Substitutions in a minibinder against a Campylobacter sugar transferase

The target is a sugar transferase from Campylobacter, or possibly one domain of it. Its site combines a largely hydrophobic loop, the following helix with its mix of charged and nonpolar side chains, and a nearby glycine-rich segment flanked by a lysine.

Target sequence: MASINNIMKNYKSIGIYGAGGNSNTFLNSVDDCNLMKIVKAFDKNEKKWGKFLQNTNIKIVEPSENSLKNLDCIIMVMPICEDIVFEREIVPFMQNGFFKGDVYKTANCSYLTCIEN

Starting binder, 94 residues: SEEEALQASIVSMTKEAKSLHKEALALDRAGSAARKAGNQKNLKKVSKTAKKLIPKIEKLLGKVEKLMAKHANQDLEDIHDNVDDLLGAAKDFA

Structure prediction before any mutation:
Amino acid sequence: MASINNIMKNYKSIGIYGAGGNSNTFLNSVDDCNLMKIVKAFDKNEKKWGKFLQNTNIKIVEPSENSLKNLDCIIMVMPICEDIVFEREIVPFMQNGFFKGDVYKTANCSYLTCIEN
Amino acid sequence: SEEEALQASIVSMTKEAKSLHKEALALDRAGSAARKAGNQKNLKKVSKTAKKLIPKIEKLLGKVEKLMAKHANQDLEDIHDNVDDLLGAAKDFA
Repeated sequence: MASINNIMKNYKSIGIYGAGGNSNTFLNSVDDCNLMKIVKAFDKNEKKWGKFLQNTNIKIVEPSENSLKNLDCIIMVMPICEDIVFEREIVPFMQNGFFKGDVYKTANCSYLTCIEN
Repeated sequence: SEEEALQASIVSMTKEAKSLHKEALALDRAGSAARKAGNQKNLKKVSKTAKKLIPKIEKLLGKVEKLMAKHANQDLEDIHDNVDDLLGAAKDFA
């Protein structure tokens, strides 16, 4: 019952952190109402910037102060290395004030991992 | 079957990647703490650990890349992306 869609209902503007194949798999679990809330995907690989998550209109962009602006939620879709990426990349964005929303991990999809500032 | 062998390899490589993630995370935490503290002795220690870890990560990355050359498979691409992130993290402290 604690589904991805129940969590996403609480947010208006969501970014996906990780623009690999895991992100496309994750999107298969998102209903149409919540899918429209996903405004962009983030990846540090510059070769992906400006491209789209496969079969979507969700653009892949560099994580930056400007691209993180006005998001109220980040969902990390990195089932193997999410902890190291969270600590190396997301925590600094939160500490610098670039991102002020909630952060979730998709590992197991059955529990909330909400990281406070 | 060949598909069963591929799936077994994916399971095995995922377990290996998760183990390497634990090592890389410990390295990153120790290295970050040492940088924040300006602790040059600990930075040298972390660098030595990073240099031992990097070949392990590169070996797994090579295994994944060999399978990706033979198979169009989303799980292989996912493992590759994640293992590459571990490599970048370890190289940051080498």

All structures and effects on binding described here are computed, not measured.

The binder uses helices 1 and 3. From helix 1, T14 and A17 rest on target I80, H21 hydrogen bonds to the target backbone, L25 covers target D83 and I84, and D28 and R29 pair with target R88 and E87, respectively. From helix 3, Q74 and D78 meet target G21, D81 pairs with target K48, N82 lies against target I80 and C81, L86 and A89 contact target I84, and D92 pairs with target R88. Each round alters the working design, the best binder so far.

In round 1, L86T is predicted to weaken binding sharply. The leucine sits against target I84, and with threonine the binder cannot be placed reliably. A shorter, more polar side chain is probably a poor partner for that isoleucine.

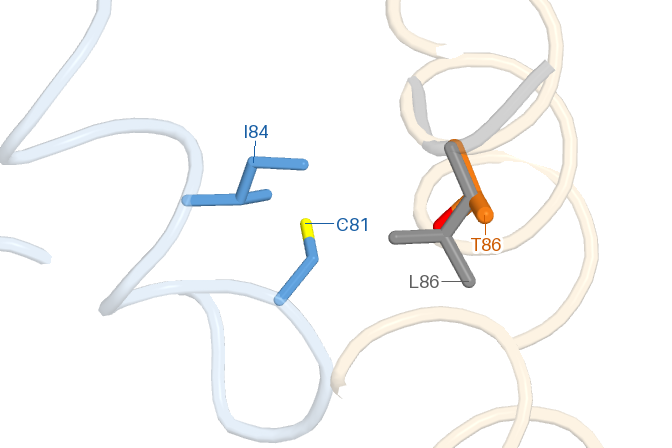
L86T, overlaid on the earlier pose near target C81 and I84, with the old side chain in gray, the new one in orange and target residues in blue. Dashes in these pictures mark polar contacts in a single prediction; the discussion ignores those that don't recur across predictions.

Round 2, H21D/D78L, ranks far lower. Binder H21 hydrogen bonds to the backbone of target I80 and I84, and binder D78 to that of target G21. The variant has no dependable pose. Losing either anchor could be responsible, and the pair does not separate them.

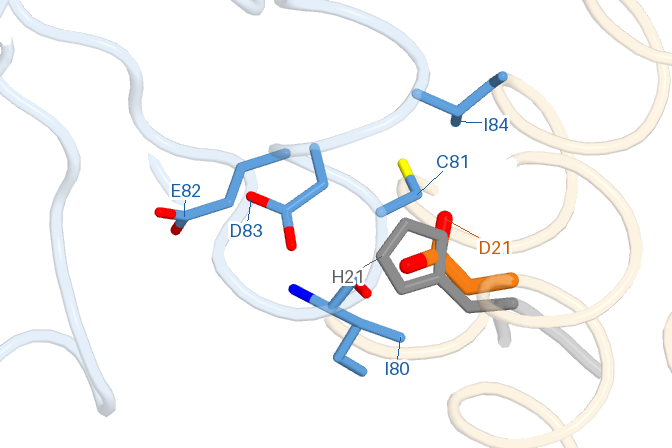
H21D beside target residues I80 through I84.

In round 3, N82R is disfavored by the calculation. Arginine keeps the asparagine's contacts with target I80 and C81 and adds target M78, so the contacts alone do not explain the drop. A long, charged side chain may be costly against this nonpolar loop.

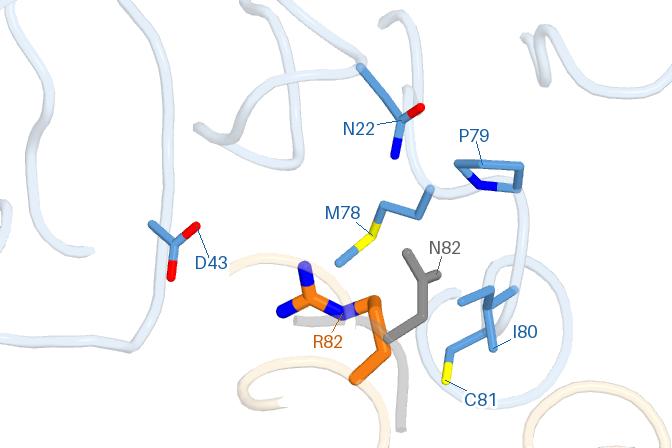
N82R with target N22, M78, I80 and C81.

With N82Y in round 4, predicted binding is greatly reduced. Asparagine fits against target I80 and C81, whereas tyrosine yields no convincing complex, perhaps because a rigid ring needs more room than the loop leaves.

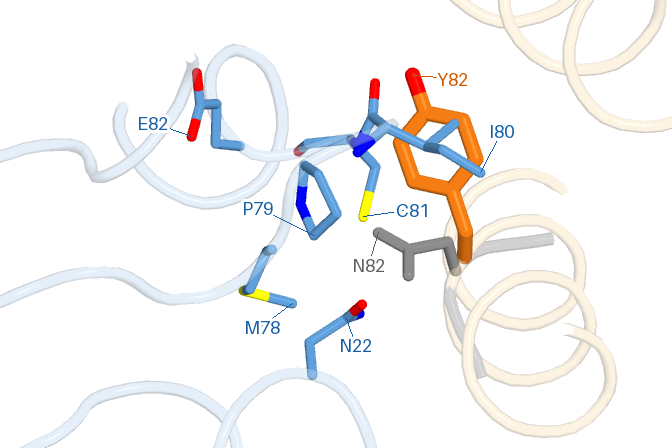
N82Y superimposed on the earlier pose, near target N22, M78, I80 and C81.

Round 5, H21L/F93S, is strongly disfavored by the calculation. Leucine cannot make the histidine's hydrogen bonds to the target backbone, and the variant's placement is uncertain. Binder F93 only grazes target R88, but replacing it might disturb the binder's own packing, so either substitution could contribute.

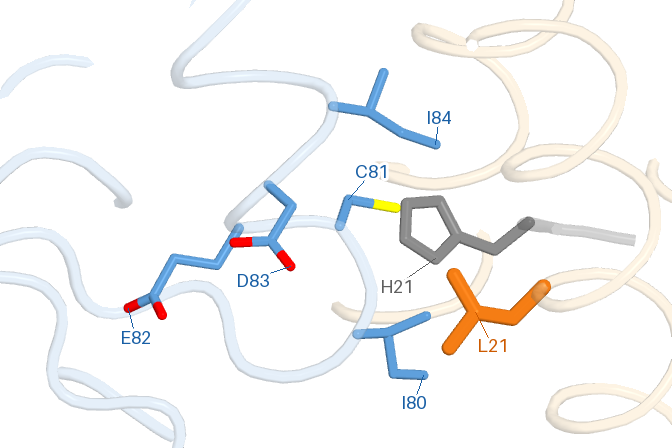
H21L facing target I80, C81, D83 and I84.

In round 6, D28P/D85I leaves predicted binding essentially unchanged. At binder position 28, proline gives up the salt bridge to target R88 and the contact with target I84, but touches target E87 without the aspartate's repelling charge. At binder position 85, an aspartate that scarcely reaches the target becomes an isoleucine resting on target V85. Gains and losses may cancel, and neither substitution is kept.

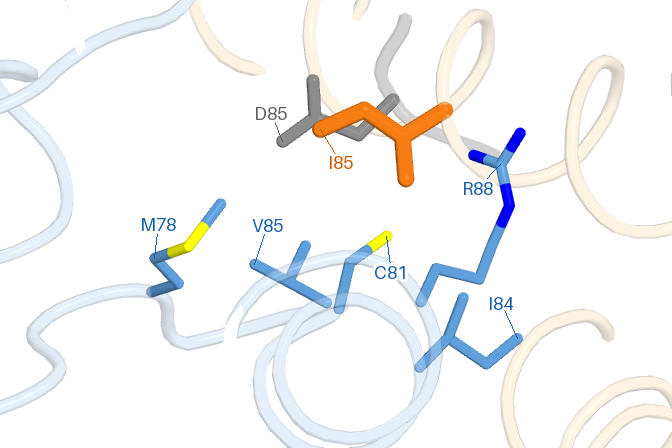
D85I among target M78, C81, I84, V85 and R88.

Round 7, N82F, ranks far lower. The asparagine's fit against target I80 and C81 again gives way to an unreliable pose. Since phenylalanine fares like tyrosine, the ring is a likelier problem than the hydroxyl.

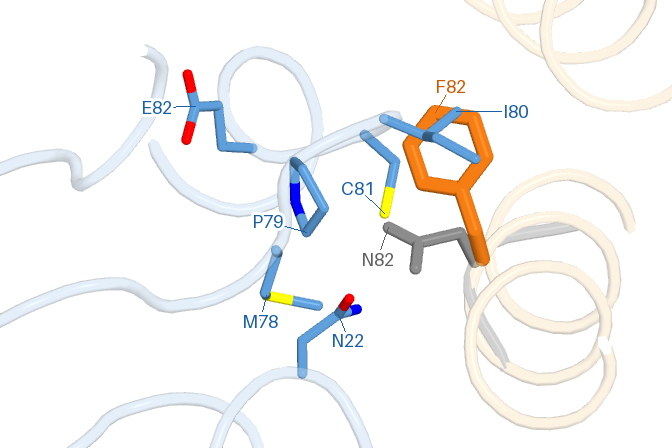
N82F laid over the earlier pose, with target N22 and M78 through E82.

In round 8, L86E is predicted to weaken binding severely. No trustworthy arrangement replaces the leucine's contact with target I84. Glutamate would put a charge beside that hydrophobic side chain, and together with threonine it suggests that the position needs to stay nonpolar.

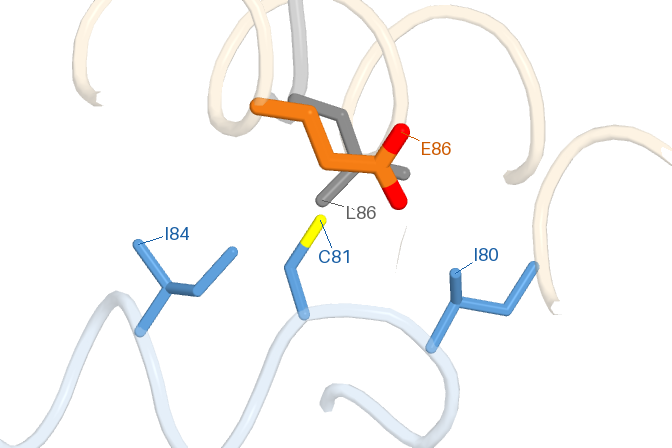
L86E next to target I80, C81 and I84.

Round 9, D81R, is heavily disfavored by the calculation. The aspartate forms a salt bridge with target K48, while arginine loses it and only brushes target D43. Binder D78 gains a hydrogen bond to target N22, apparently too little to make up for reversing the charge opposite a lysine.

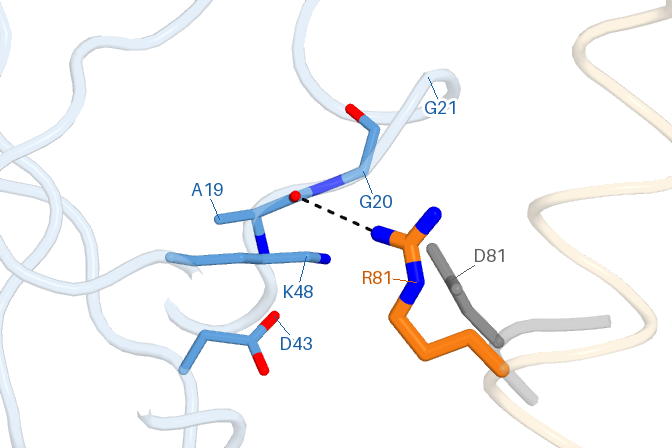
D81R with target G20, G21, D43 and K48.

With H21W in round 10, predicted binding is much reduced. Histidine nestles against target C81, D83 and I84 while bonding to the backbone, and the tryptophan variant cannot be positioned with confidence. The larger ring probably cannot reproduce that fit. The starting sequence is still the working design.

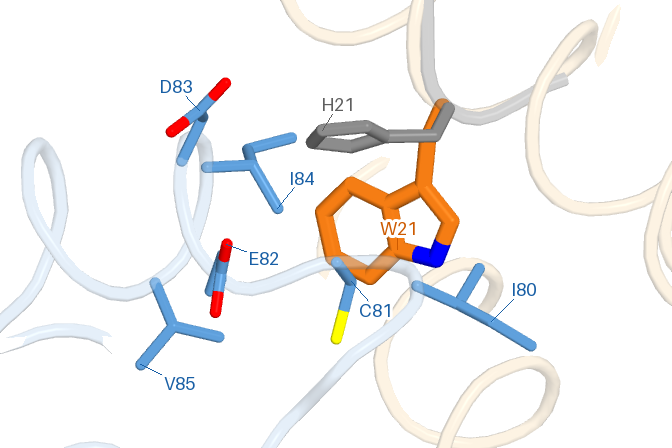
H21W placed on the earlier pose, alongside target I80 through V85.

In round 11, D85Y is predicted to strengthen binding greatly. The aspartate only skims target M78, C81 and V85. Tyrosine lies along target I84, V85, R88 and E89 and hydrogen bonds to that glutamate. It seems well matched to this mixed helical surface, with a ring to cover the nonpolar atoms and a hydroxyl for the carboxylate. D85Y enters the working design.

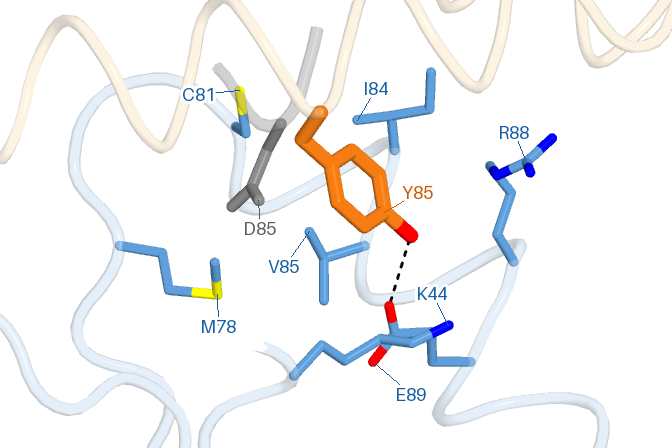
D85Y with target I84, V85, R88 and E89.

Round 12, N82Q, ranks higher. Glutamine retains the contacts with target I80 and C81, adds hydrogen bonds to their backbone and to target N22, and reaches target M78. One extra methylene appears to bring the amide within bonding distance, without the charge of arginine or the bulk of a ring. Nearby, binder D78 shifts from target G20 toward G21 and N22, while binder L86 eases away from target C81 and I84. N82Q is carried forward.

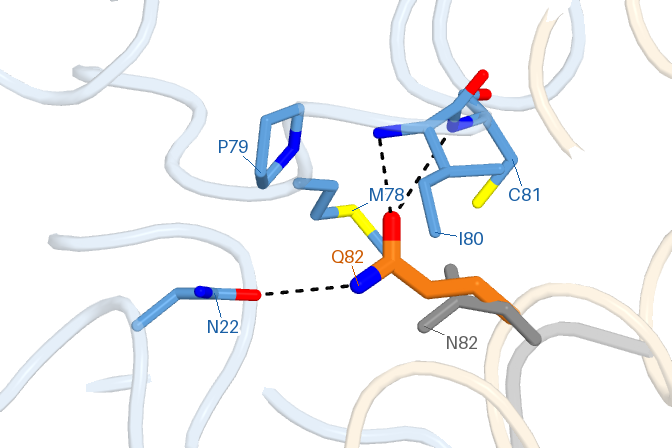
N82Q beside target N22 and M78 through C81.

In round 13, L86I ranks about the same. Leucine now makes only glancing contact with target C81 and I84, and isoleucine settles against the cysteine. This fits a preference for a sizable hydrophobic residue, although the polar replacements were tested in a different background. The working design keeps leucine.

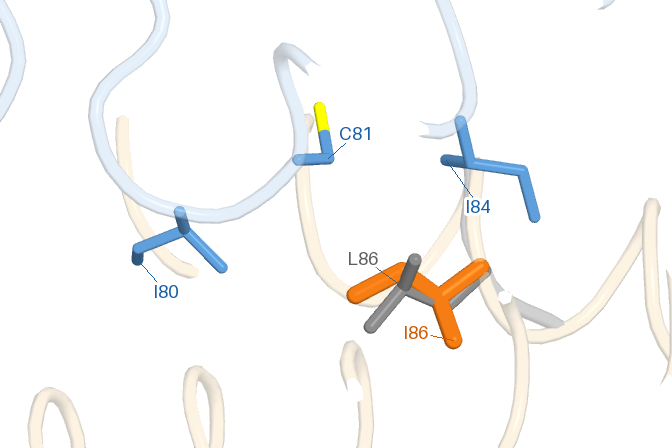
L86I near target I80, C81 and I84.

Round 14 applies H21W to the current working design, and predicted binding is reduced. Tryptophan spreads across target P79 through I84 and reaches target A107, but loses the histidine's backbone hydrogen bonds. Binder T14 and K18 also come off target I80, and binder D28 off target I84. The penalty is smaller than before, possibly because helix 3 now holds better, yet broader contact does not seem to replace well-placed hydrogen bonds.

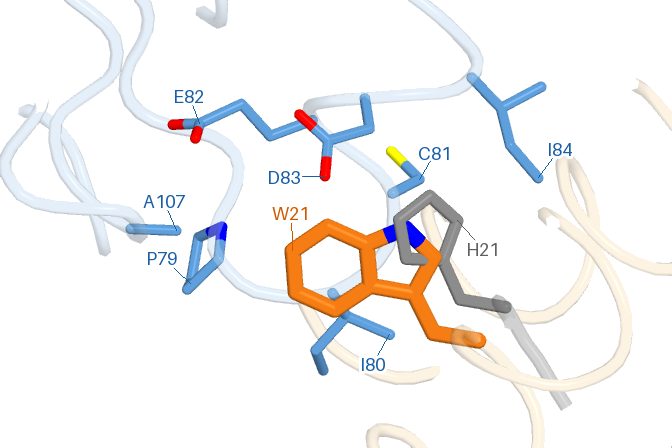
H21W with target P79 through I84 and A107.

In round 15, A17G/D81E is favored by the calculation. Glycine gives up most of the alanine's contact with target I80. Glutamate preserves the salt bridge to target K48, though it approaches the like charge of target D43. Binder H21 trades its backbone hydrogen bond at target I84 for one at D83, binder Y85 and L86 gain contact with target C81, and binder T14 and K18 leave target I80. A small resettling of the interface may underlie the gain, but the contacts give no clear cause and neither substitution is tested alone. Both join the working design.

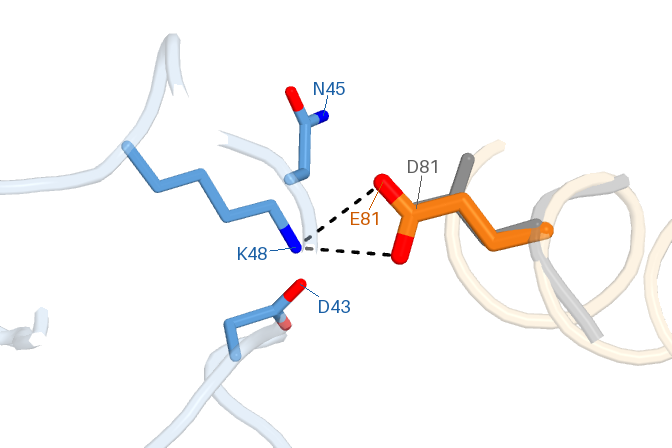
D81E with target D43, N45 and K48.

With Q74S in round 16, predicted binding is practically unchanged. Glutamine leans on target G21 and the shorter serine hardly reaches it, suggesting that this contact contributes little. Glutamine stays.

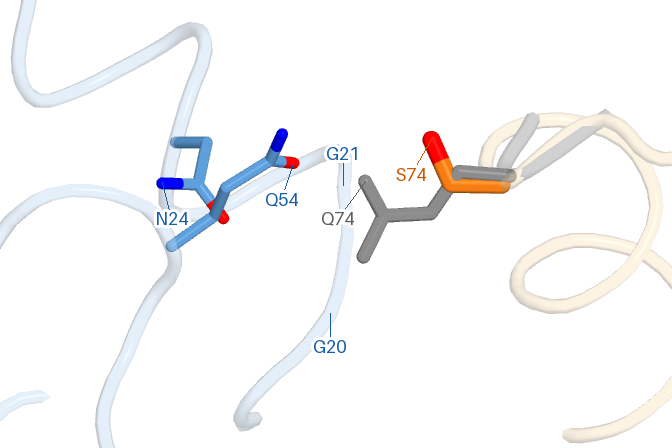
Q74S near target G20, G21, N24 and Q54.

Round 17, A89S, ranks roughly level with the working design. By now the alanine is only marginally in touch with target I84 and R88. Serine hydrogen bonds to that arginine through its own backbone, with no evident benefit, and is not adopted.

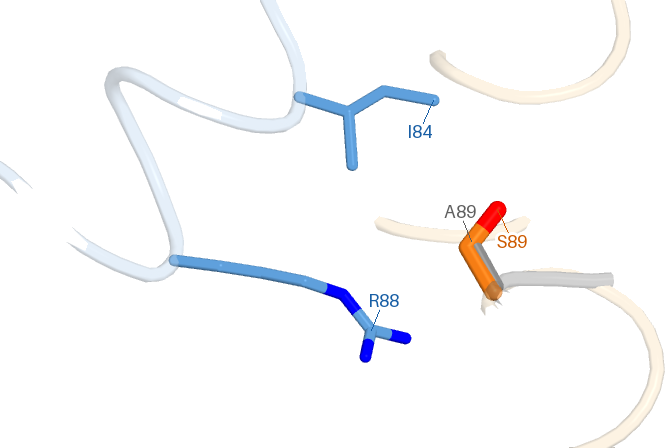
A89S beside target I84 and R88.

The best design overall carries A17G/D81E/N82Q/D85Y. It ranks far higher than the start, and its interface is predicted with confidence.

Final sequence: SEEEALQASIVSMTKEGKSLHKEALALDRAGSAARKAGNQKNLKKVSKTAKKLIPKIEKLLGKVEKLMAKHANQDLEDIHEQVDYLLGAAKDFA

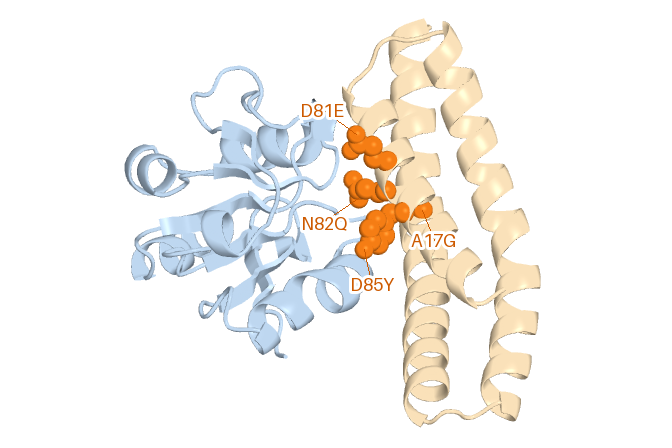
The whole final complex, with the target in pale blue, the binder in pale orange and the side chains that differ from the start as orange spheres.

The predictions favor a binder that covers the target's nonpolar surface from M78 to V85 while hydrogen bonding to the backbone and polar groups around it. The clearest preference is tyrosine at binder position 85, lying along the target helix and reaching target E89. Binder position 82 does best with glutamine, a slim, neutral amide that links target N22 to the loop backbone. Position 21 favors histidine, which bonds to the backbone of target I80 and D83, and position 86 suits leucine or isoleucine.

Around this center, the favored design matches charges, with an acid at binder position 81 for target K48, binder D28 and D92 for target R88, and binder R29 for target E87. Only the first of these pairings is probed by a single substitution. Binder D78 holds the backbone of target G21 and N22, while binder positions 74 and 89 tolerate serine. On the binder, the predictions argue against aromatic rings or arginine at 82, polar or charged residues at 86, a positive charge at 81, and trading the histidine's hydrogen bonds at 21 for bulk.